Reading an antibody interface one replacement at a time

The target is a molecular chaperone from unclassified Anaerocolumna, possibly one domain of the full protein.

Target sequence: MEEKTLREQQMEALEELDNYLNRLLPAVKSIINELRGEKRADTDELFQAITNGINWTIEVLNRTMEIINESGDAIDKENINIAINKLSISIKEHDDLDKAMVLEKYILPFLSTLKSRIQIVTNIAI

Starting binder, an antibody Fv with each chain numbered sequentially from its first residue: VH: QVQLVQSGAEVKKPGSSVKVSCKASGGSLNRFPISWVRQAPGQGLEWMGGIFPIDGTTNYAQKFQGRVTITADESTSTAYMELSSLRSEDTAVYYCARAIDFDPAYGFWGQGTLVTVSS VL: DIQMTQSPSSLSASVGDRVTITCRASQSFFSRINWYQQKPGKAPKLLIYAASKLLSGVPSRFSGSGSGTDFTLTISSLQPEDFATYYCQQGSYSGSTFGQGTKVEIK

Folding the sequences together gives this model.
């Protein structure tokens, strides 16, 4: 088995993240509606999975930022930090409407932009 | 505390089909990946396919493409796996499993369903 | 499909032994390897997810490590209830792959 380069490892991680975002994005869209309206018995389980997924996404992004931004500044680390901090505050305060607002205004645009950027960088044809 | 309860053992003839059910209690099947994994006698675990309720897609292992159909009924919290054109090599215990997350780490397993294919 | 090569296929050990099982993935997935224990006649049980995260209720003698394509499950001091078959697994959006298993037997 030949040793893979750092760049090859990063590209594989981005491909896996792209697949993961196919699950995370619809989940975020669903929970925004649930937090503003009718909660289900498993809404809190879904919210926990979403926060875990956001954390995983950030871990991959932090190790692949140079590839993601090769052709221009598509993802701004300062904006990510602002979004994560706002989400953390909404969680600490147990404020469902604020959670929904943060997810809709900050998290969802970030994840959508990231997914589009990953597809460009990895040459995943649509 | 999700618990998965599968339908009972079946004996089938070659060329027939089997449909195994997997009912969740104490939780739901509609948020996280649900997969079917089989184990032939004395052999390892073999992933057959799964359904991903969040985006509504199914994926099947290439080996089973065209023979397996996985479905879920959210109203009854039940998933199904149907395997057609059975052969003696399909004799195995069939497990359903639900992931703990969107990533397929399977934390909840059914008790298994033995399917025996013999003439 | 991702291929998972697990070694050894079996081992004999005594209570109190340190046991190490390895798993090599054909692709790197940044800590997305899971480990399962299975006893005869029972469904598999998830022990470790994301390479190193211990599932709640699993004894601390179980640990996972590794990165890239090489991963290890370690049992620091084998107990009588630990005689079982262990599987690594890597999943993705398009599928999952299990290693061949490692049977841990009493010496």
């Amino acid at each position: 088995m030949e040793e893979k380069t750092l760049r090859e490892q990063q590209m594989e991680a981005l491909e896996e993240l792209d697949n993961y975002l196919n699950r995370l994005l619809p989940a975020v869209k669903s929970i925004i509606n649930e937090l503003r309206g009718e909660k289900r018995a498993d809404t809190d389980e879904l919210f926990q999975a979403i926060t875990n997924g956001i954390n995983w996404t950030i871990e991959v992004l932090n190790r692949t930022m140079e590839i993601i931004n090769e052709s221009g500044d598509a993802i701004d680390k300062e904006n990510i930090n602002i979004a994560i901090n706002k989400l953390s505050i909404s969680i600490k305060e147990h404020d469902d409407l604020d959670k929904a607002m943060v997810l809709e205004k900050y998290i969802l645009p970030f994840l959508s932009t990231l997914k589009s950027r990953i597809q460009i960088v990895t040459n995943i044809a649509i | 505390q999700v618990q998965l309860v599968q339908s009972g053992a079946e004996v089938k003839k070659p060329g027939s089909s089997v449909k195994v059910s997997c009912k969740a209690s104490g939780g739901s099947l509609n948020r996280f990946p649900i997969s079917w994994v089989r184990q032939a006698p004395g052999q390892g675990l073999e992933w057959m396919g799964g359904i991903f309720p969040i985006d509504g897609t199914t994926n099947y292992a290439q080996k089973f493409q065209g023979r397996v159909t996985i479905t879920a009924d959210e109203s009854t919290s039940t998933a199904y796996m149907e395997l057609s054109s059975l052969r003696s090599e399909d004799t195995a215990v069939y497990y359903c499993a639900r992931a703990i997350d969107f990533d397929p780490a399977y934390g909840f397993w059914g008790q298994g369903t033995l399917v025996t294919v013999s003439s | 499909d991702i291929q998972m090569t697990q070694s050894p296929s079996s081992l004999s050990a005594s209570v109190g032994d340190r046991v190490t099982i390895t798993c090599r993935a054909s692709q790197s997935f940044f800590s997305r390897i899971n480990w399962y224990q299975q006893k005869p006649g029972k469904a598999p049980k998830l022990l470790i997810y994301a390479a190193s995260k211990l599932l709640s209720g699993v004894p601390s003698r179980f640990s996972g490590s590794g990165s890239g394509t090489d991963f290890t499950l370690t049992i620091s001091s084998l107990q009588p209830e630990d005689f079982a078959t262990y599987y690594c697994q890597q999943g993705s959006y398009s599928g999952s792959t299990f290693g061949q298993g490692t049977k841990v037997e009493i010496k």

Every structure and outcome described here is a computer prediction, and none has been tested in the laboratory.

The first variant is H:F52S/L:F30D, and it is predicted to leave binding about where it was, so the starting design remains the current lead. H:F52, in CDR-H2, packs against the target's R23, and the smaller serine hardly reaches it. L:F30, in CDR-L1, packs on the target's A13, W56 and R63; the aspartate instead forms a salt bridge with R63. The new pairing of opposite charges may make up for some lost packing, but with two replacements made together their separate effects cannot be told apart.

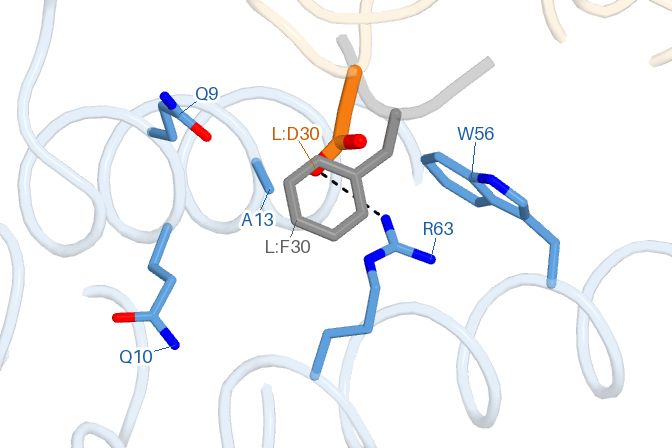
Close-up of L:F30D near the target's A13, W56 and R63, with the old side chain in gray, the new one in orange and the target's residues in blue. In every panel, a dashed line is a polar contact in that particular model; some don't hold up in repeat predictions, and the text doesn't count them.

Next comes H:R31I/L:Y93L, which is predicted to diminish binding severely; the current lead stays. In the lead, H:R31 in CDR-H1 forms salt bridges with the target's E34 and D42 and packs on R40, D42 and L46, even though R40 carries the same charge. L:Y93, in CDR-L3, packs on N19, N22 and R23. In the variant, neither new side chain is placed with confidence. Isoleucine has no charge to offer the two acids, which probably hurts, although the leucine at L:93 could share the blame.

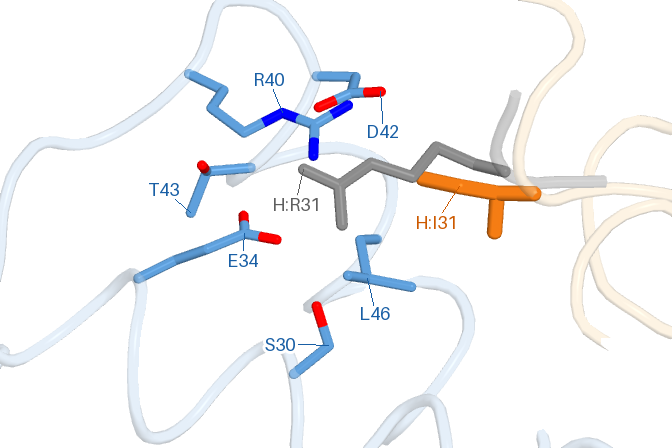
Close-up of H:R31I, with the target's E34, R40, D42 and L46 among the residues drawn.

The variant H:F102R/L:R32S brings a predicted loss, so it is not carried forward. H:F102, in CDR-H3, sits among the target's Y20, R23, L24, A27, L46, A49 and I50, and its backbone hydrogen-bonds to R23. Arginine there keeps packing on Y20 but otherwise turns to G53 and W56. In CDR-L1, L:R32 packs on W56, a contact the serine does not keep. Placing a charged side chain where an aromatic one met several hydrophobic residues is a likely cost, but the change at L:32 may add to it.

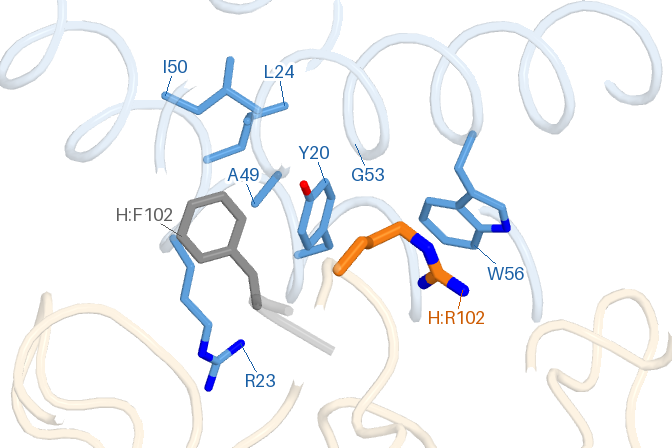
Close-up of H:F102R with the target's Y20, R23, L24, A49, I50, G53 and W56.

With H:F52S/L:S92D, the predicted binding is about the same, and the current lead stands. The serine at H:52 again makes little of the target's R23. L:S92, in CDR-L3, only grazes E16, and the aspartate brings a negative charge close to that negative residue. Like charges repel, so this is unlikely to help, yet the pair of replacements shows no clear penalty.

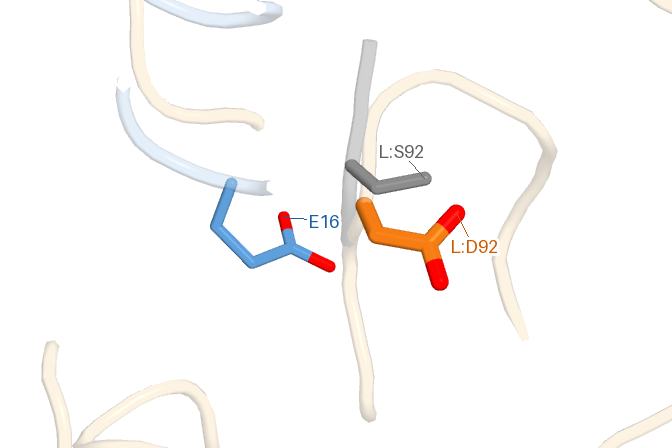
Close-up of L:S92D beside the target's E16.

L:Y93N is tested alone, and again no real change in binding is predicted; the lead is kept. The tyrosine packs on the target's N19, N22 and R23, whereas the asparagine packs only on N19. Asparagine is smaller, which probably explains the reduced contact. The result suggests that the full spread of the tyrosine is not essential here.

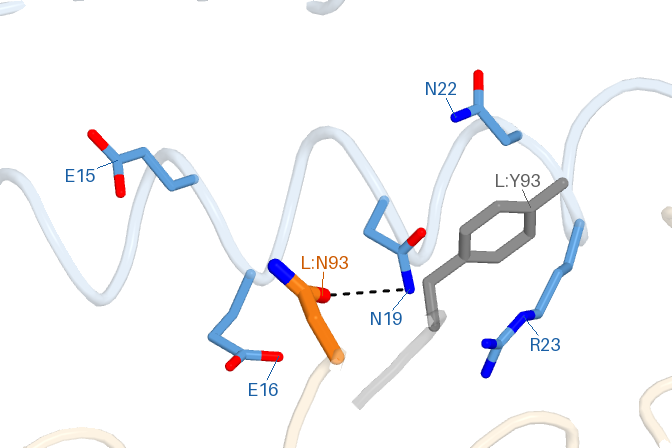
Close-up of L:Y93N, with the target's N19, N22 and R23 among the residues drawn.

H:P33V is a single replacement in CDR-H1, and it is predicted to boost binding. It becomes the current lead, so later variants carry V33. The proline has no steady contact with the target, and the valine only brushes R23. That slight touch does not explain the gain, and the contacts offer no firmer reason.

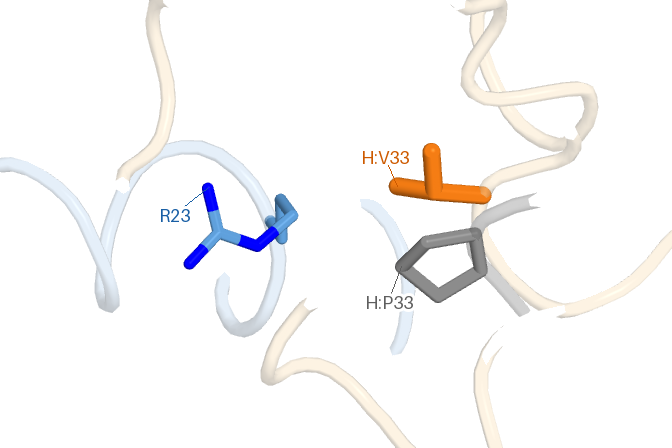
Close-up of H:P33V near the target's R23.

On this new lead, H:F52Y is predicted to bind about as well as before, and it is not adopted. The phenylalanine now packs on the target's R23 and P26; the tyrosine keeps R23 but gives up P26. Elsewhere, H:N30 gains a hydrogen bond to R40. Tyrosine is still a large aromatic residue, which may be why so little changes.

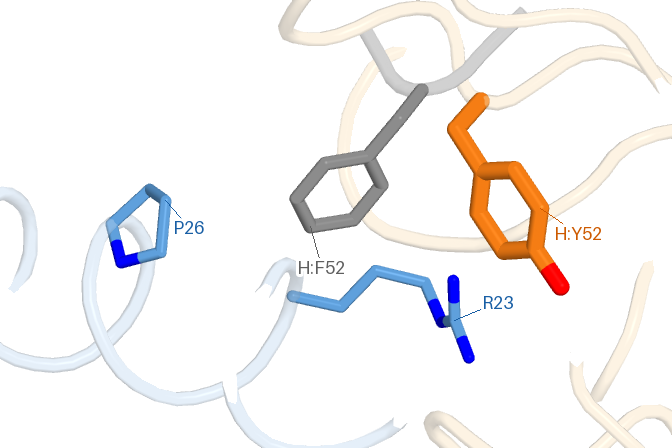
Close-up of H:F52Y with the target's R23 and P26.

The variant L:Y93A/L:S94N is also predicted to be level with the current lead, which stays in place. Both positions are in CDR-L3. Alanine at L:93 packs only on the target's N19, while its backbone forms a hydrogen bond to E16. L:S94 has no steady contact with the target, and neither does the asparagine. The backbone bond may offset some of the lost side-chain packing.

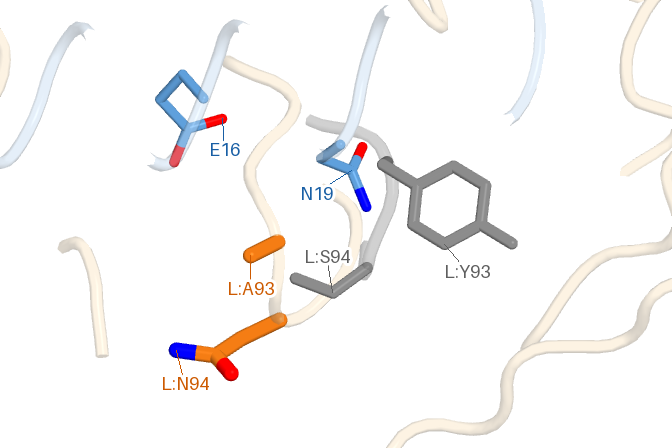
Close-up of L:Y93A/L:S94N with the target's E16 and N19, the old binder laid onto the new pose.

H:R31E, made alone, is predicted to cause a large drop in binding, and the lead is unchanged. The arginine's salt bridges with the target's E34 and D42 are at stake again, along with its packing on R40, D42 and L46. The glutamate has no confident placement. It reverses the charge beside two acids, a probable reason for the loss. Since nothing else changes, this variant ties the harm directly to position H:31.

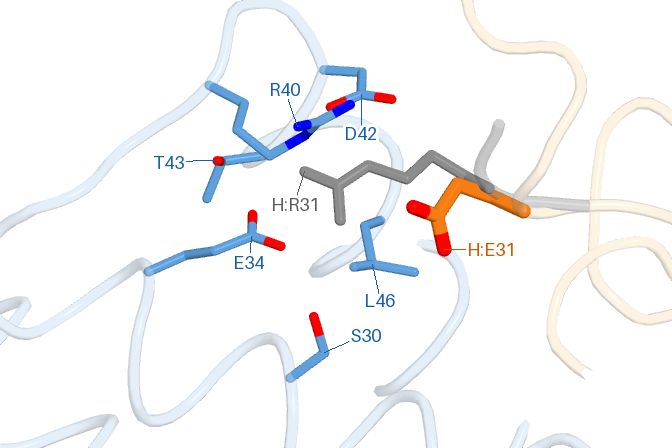
Close-up of H:R31E, with the target's E34, R40, D42 and L46 among the residues drawn.

L:S92T/L:Y93A gives no clear predicted gain or loss, and the current lead holds. The serine at L:92 lightly touches the target's E16, N19 and R23; the threonine packs on E16. Alanine at L:93 keeps only N19, and H:N30 gains a hydrogen bond to R40. Threonine's extra size may help it to pack, but that contact does not lift the pair above the lead.

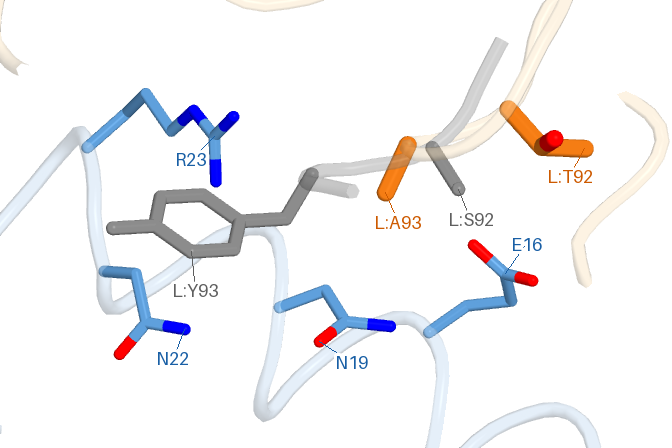
Close-up of L:Y93A/L:S92T with the target's E16, N19, N22 and R23.

In H:F52W/L:F29Y, two aromatic residues are exchanged for other aromatics, with predicted binding about equal to the lead's; the lead stays. Tryptophan at H:52 packs on the target's R23 but not on P26. L:F29, in CDR-L1, packs on Q9, while the tyrosine just touches E12. H:N30 again gains a hydrogen bond to R40. The larger ring at H:52 evidently does not secure more contact, and the two effects cannot be separated.

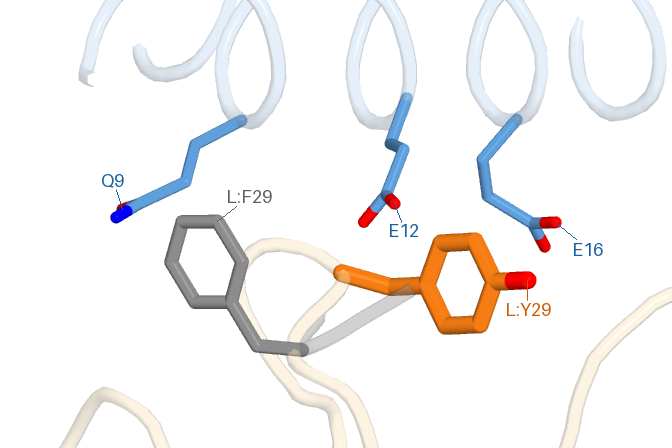
Close-up of L:F29Y with the target's Q9, E12 and E16.

H:F52D, alone, is predicted to make little difference, so it is not carried forward. The aspartate gives up the target's P26 but still packs on R23 and adds a salt bridge with it. H:D101 also gains a hydrogen bond to Y20. A negative side chain suits the positive R23, which may compensate for the lost aromatic ring.

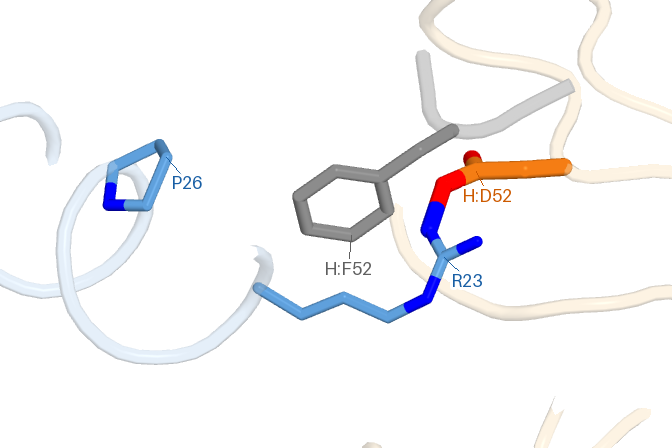
Close-up of H:F52D with the target's R23 and P26.

H:N30D/H:F52D is predicted to boost binding, and it becomes the current lead. H:N30, in CDR-H1, has no steady contact in the previous lead; the aspartate forms a salt bridge with the target's R40, although it also lies near the like-charged D42. D52 forms its salt bridge with R23. H:S28 gains a hydrogen bond to R40, while H:F102 loses L46 and H:D103 loses Y20. Two new pairs of opposite charges may explain the gain. H:F52D alone showed no clear benefit, so the improvement points to D30 or to the two together, but H:N30D has not been tried by itself.

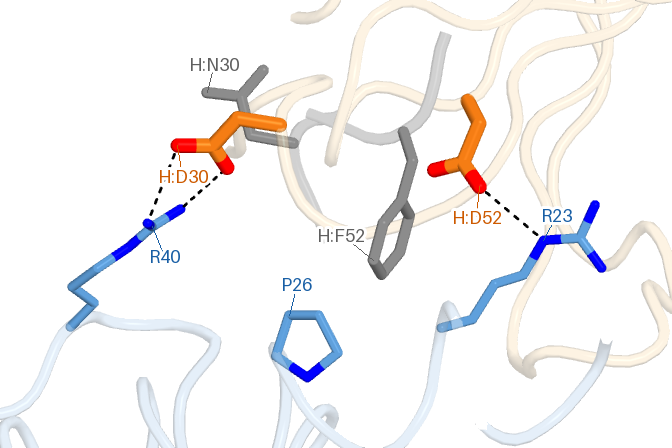
Close-up of H:F52D/H:N30D with the target's R23, P26 and R40.

From this lead, L:F30Y is predicted to diminish binding, and it is set aside. L:F30 now packs on the target's A13, V60 and R63. The tyrosine keeps A13 and R63 but loses V60. H:F102 regains L46 and H:D103 regains Y20, yet the prediction is still worse. Losing a hydrophobic contact with V60 may be part of the reason.

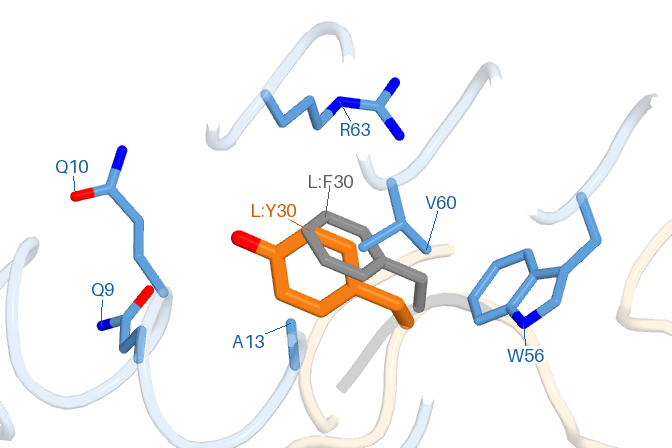
Close-up of L:F30Y, with the target's A13, W56, V60 and R63 among the residues drawn.

H:D52Y/L:F30V is another variant with a predicted loss, and the lead stays. Tyrosine at H:52 packs on the target's R23 but gives up the salt bridge. Valine at L:30 keeps A13 and loses V60 and R63. H:F102 again gains L46. The missing charge pair and the smaller side chain could each contribute, and this variant cannot divide the loss between them.

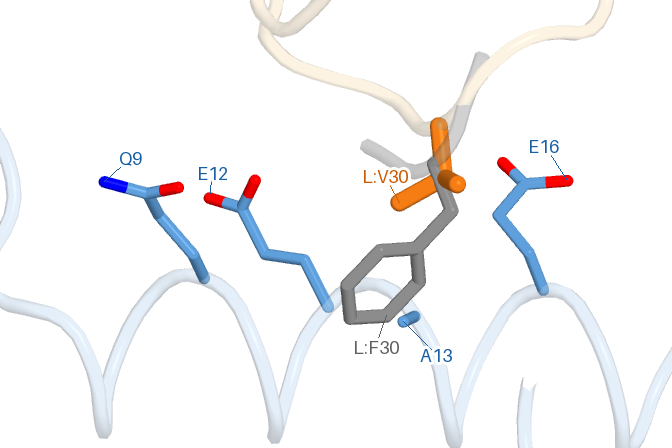
Close-up of L:F30V with the target's Q9, E12, A13 and E16, the old binder laid onto the new pose.

L:F30V/L:R32Q is predicted to bind about as well as the current lead, and does not replace it. This time the valine packs on the target's A13 and V60, and its backbone hydrogen-bonds to W56. The glutamine at L:32 packs on W56, as the arginine does. Keeping the contact with V60 may be what makes valine tolerable here.

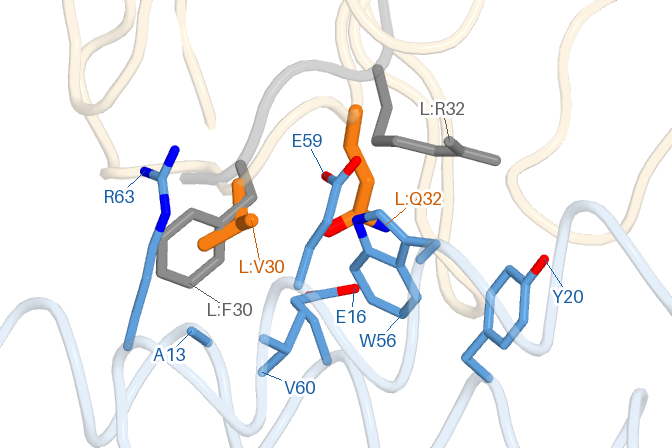
Close-up of L:F30V/L:R32Q, with the target's A13, W56, V60 and R63 among the residues drawn.

The overall best is therefore the design carrying H:P33V, H:N30D and H:F52D, with the light chain unchanged. Its predicted binding is far better than that of the starting design.

Best design: VH: QVQLVQSGAEVKKPGSSVKVSCKASGGSLDRFVISWVRQAPGQGLEWMGGIDPIDGTTNYAQKFQGRVTITADESTSTAYMELSSLRSEDTAVYYCARAIDFDPAYGFWGQGTLVTVSS VL: DIQMTQSPSSLSASVGDRVTITCRASQSFFSRINWYQQKPGKAPKLLIYAASKLLSGVPSRFSGSGSGTDFTLTISSLQPEDFATYYCQQGSYSGSTFGQGTKVEIK

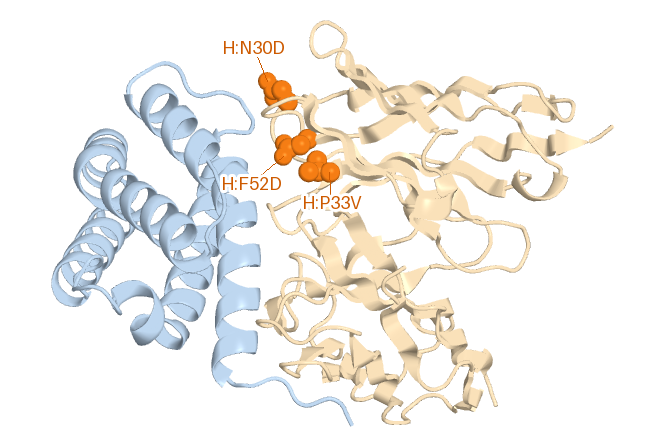
The whole final complex, with the target in pale blue, the binder in pale orange and the side chains that differ from the start as orange spheres.

What this target wants, according to the predictions, is first a positive side chain at H:31, facing the target's acidic E34 and D42. Arginine fills that role, and both the neutral and the negative replacement come with large predicted losses. At H:30 the predictions favor aspartate, which can pair with R40, though its benefit has been seen only alongside H:F52D. Position H:52 is tolerant: serine, tyrosine, tryptophan and aspartate all look acceptable in at least one setting. Aspartate is the choice that accompanies the gain, and its charge suits R23.

At H:102, a large hydrophobic side chain suits the surface around L24, A27, A49 and I50. Arginine is best avoided there, with the caution that it was tried only together with L:R32S. Valine is favored over proline at H:33, for reasons the contacts leave open.

On the light chain, L:30 does best with a side chain that packs on A13 and V60. Phenylalanine is the safest choice; tyrosine is predicted to be worse, and valine gives mixed results in combinations. Aspartate there looked neutral, but only in the starting design and beside another replacement. L:93 accepts asparagine, and alanine in pairs, without a clear predicted cost, so it seems a poor place to look for large gains. The broader lesson is to match charge with opposite charge at the target's R23, R40, E34 and D42, and to keep hydrophobic side chains where the target is hydrophobic.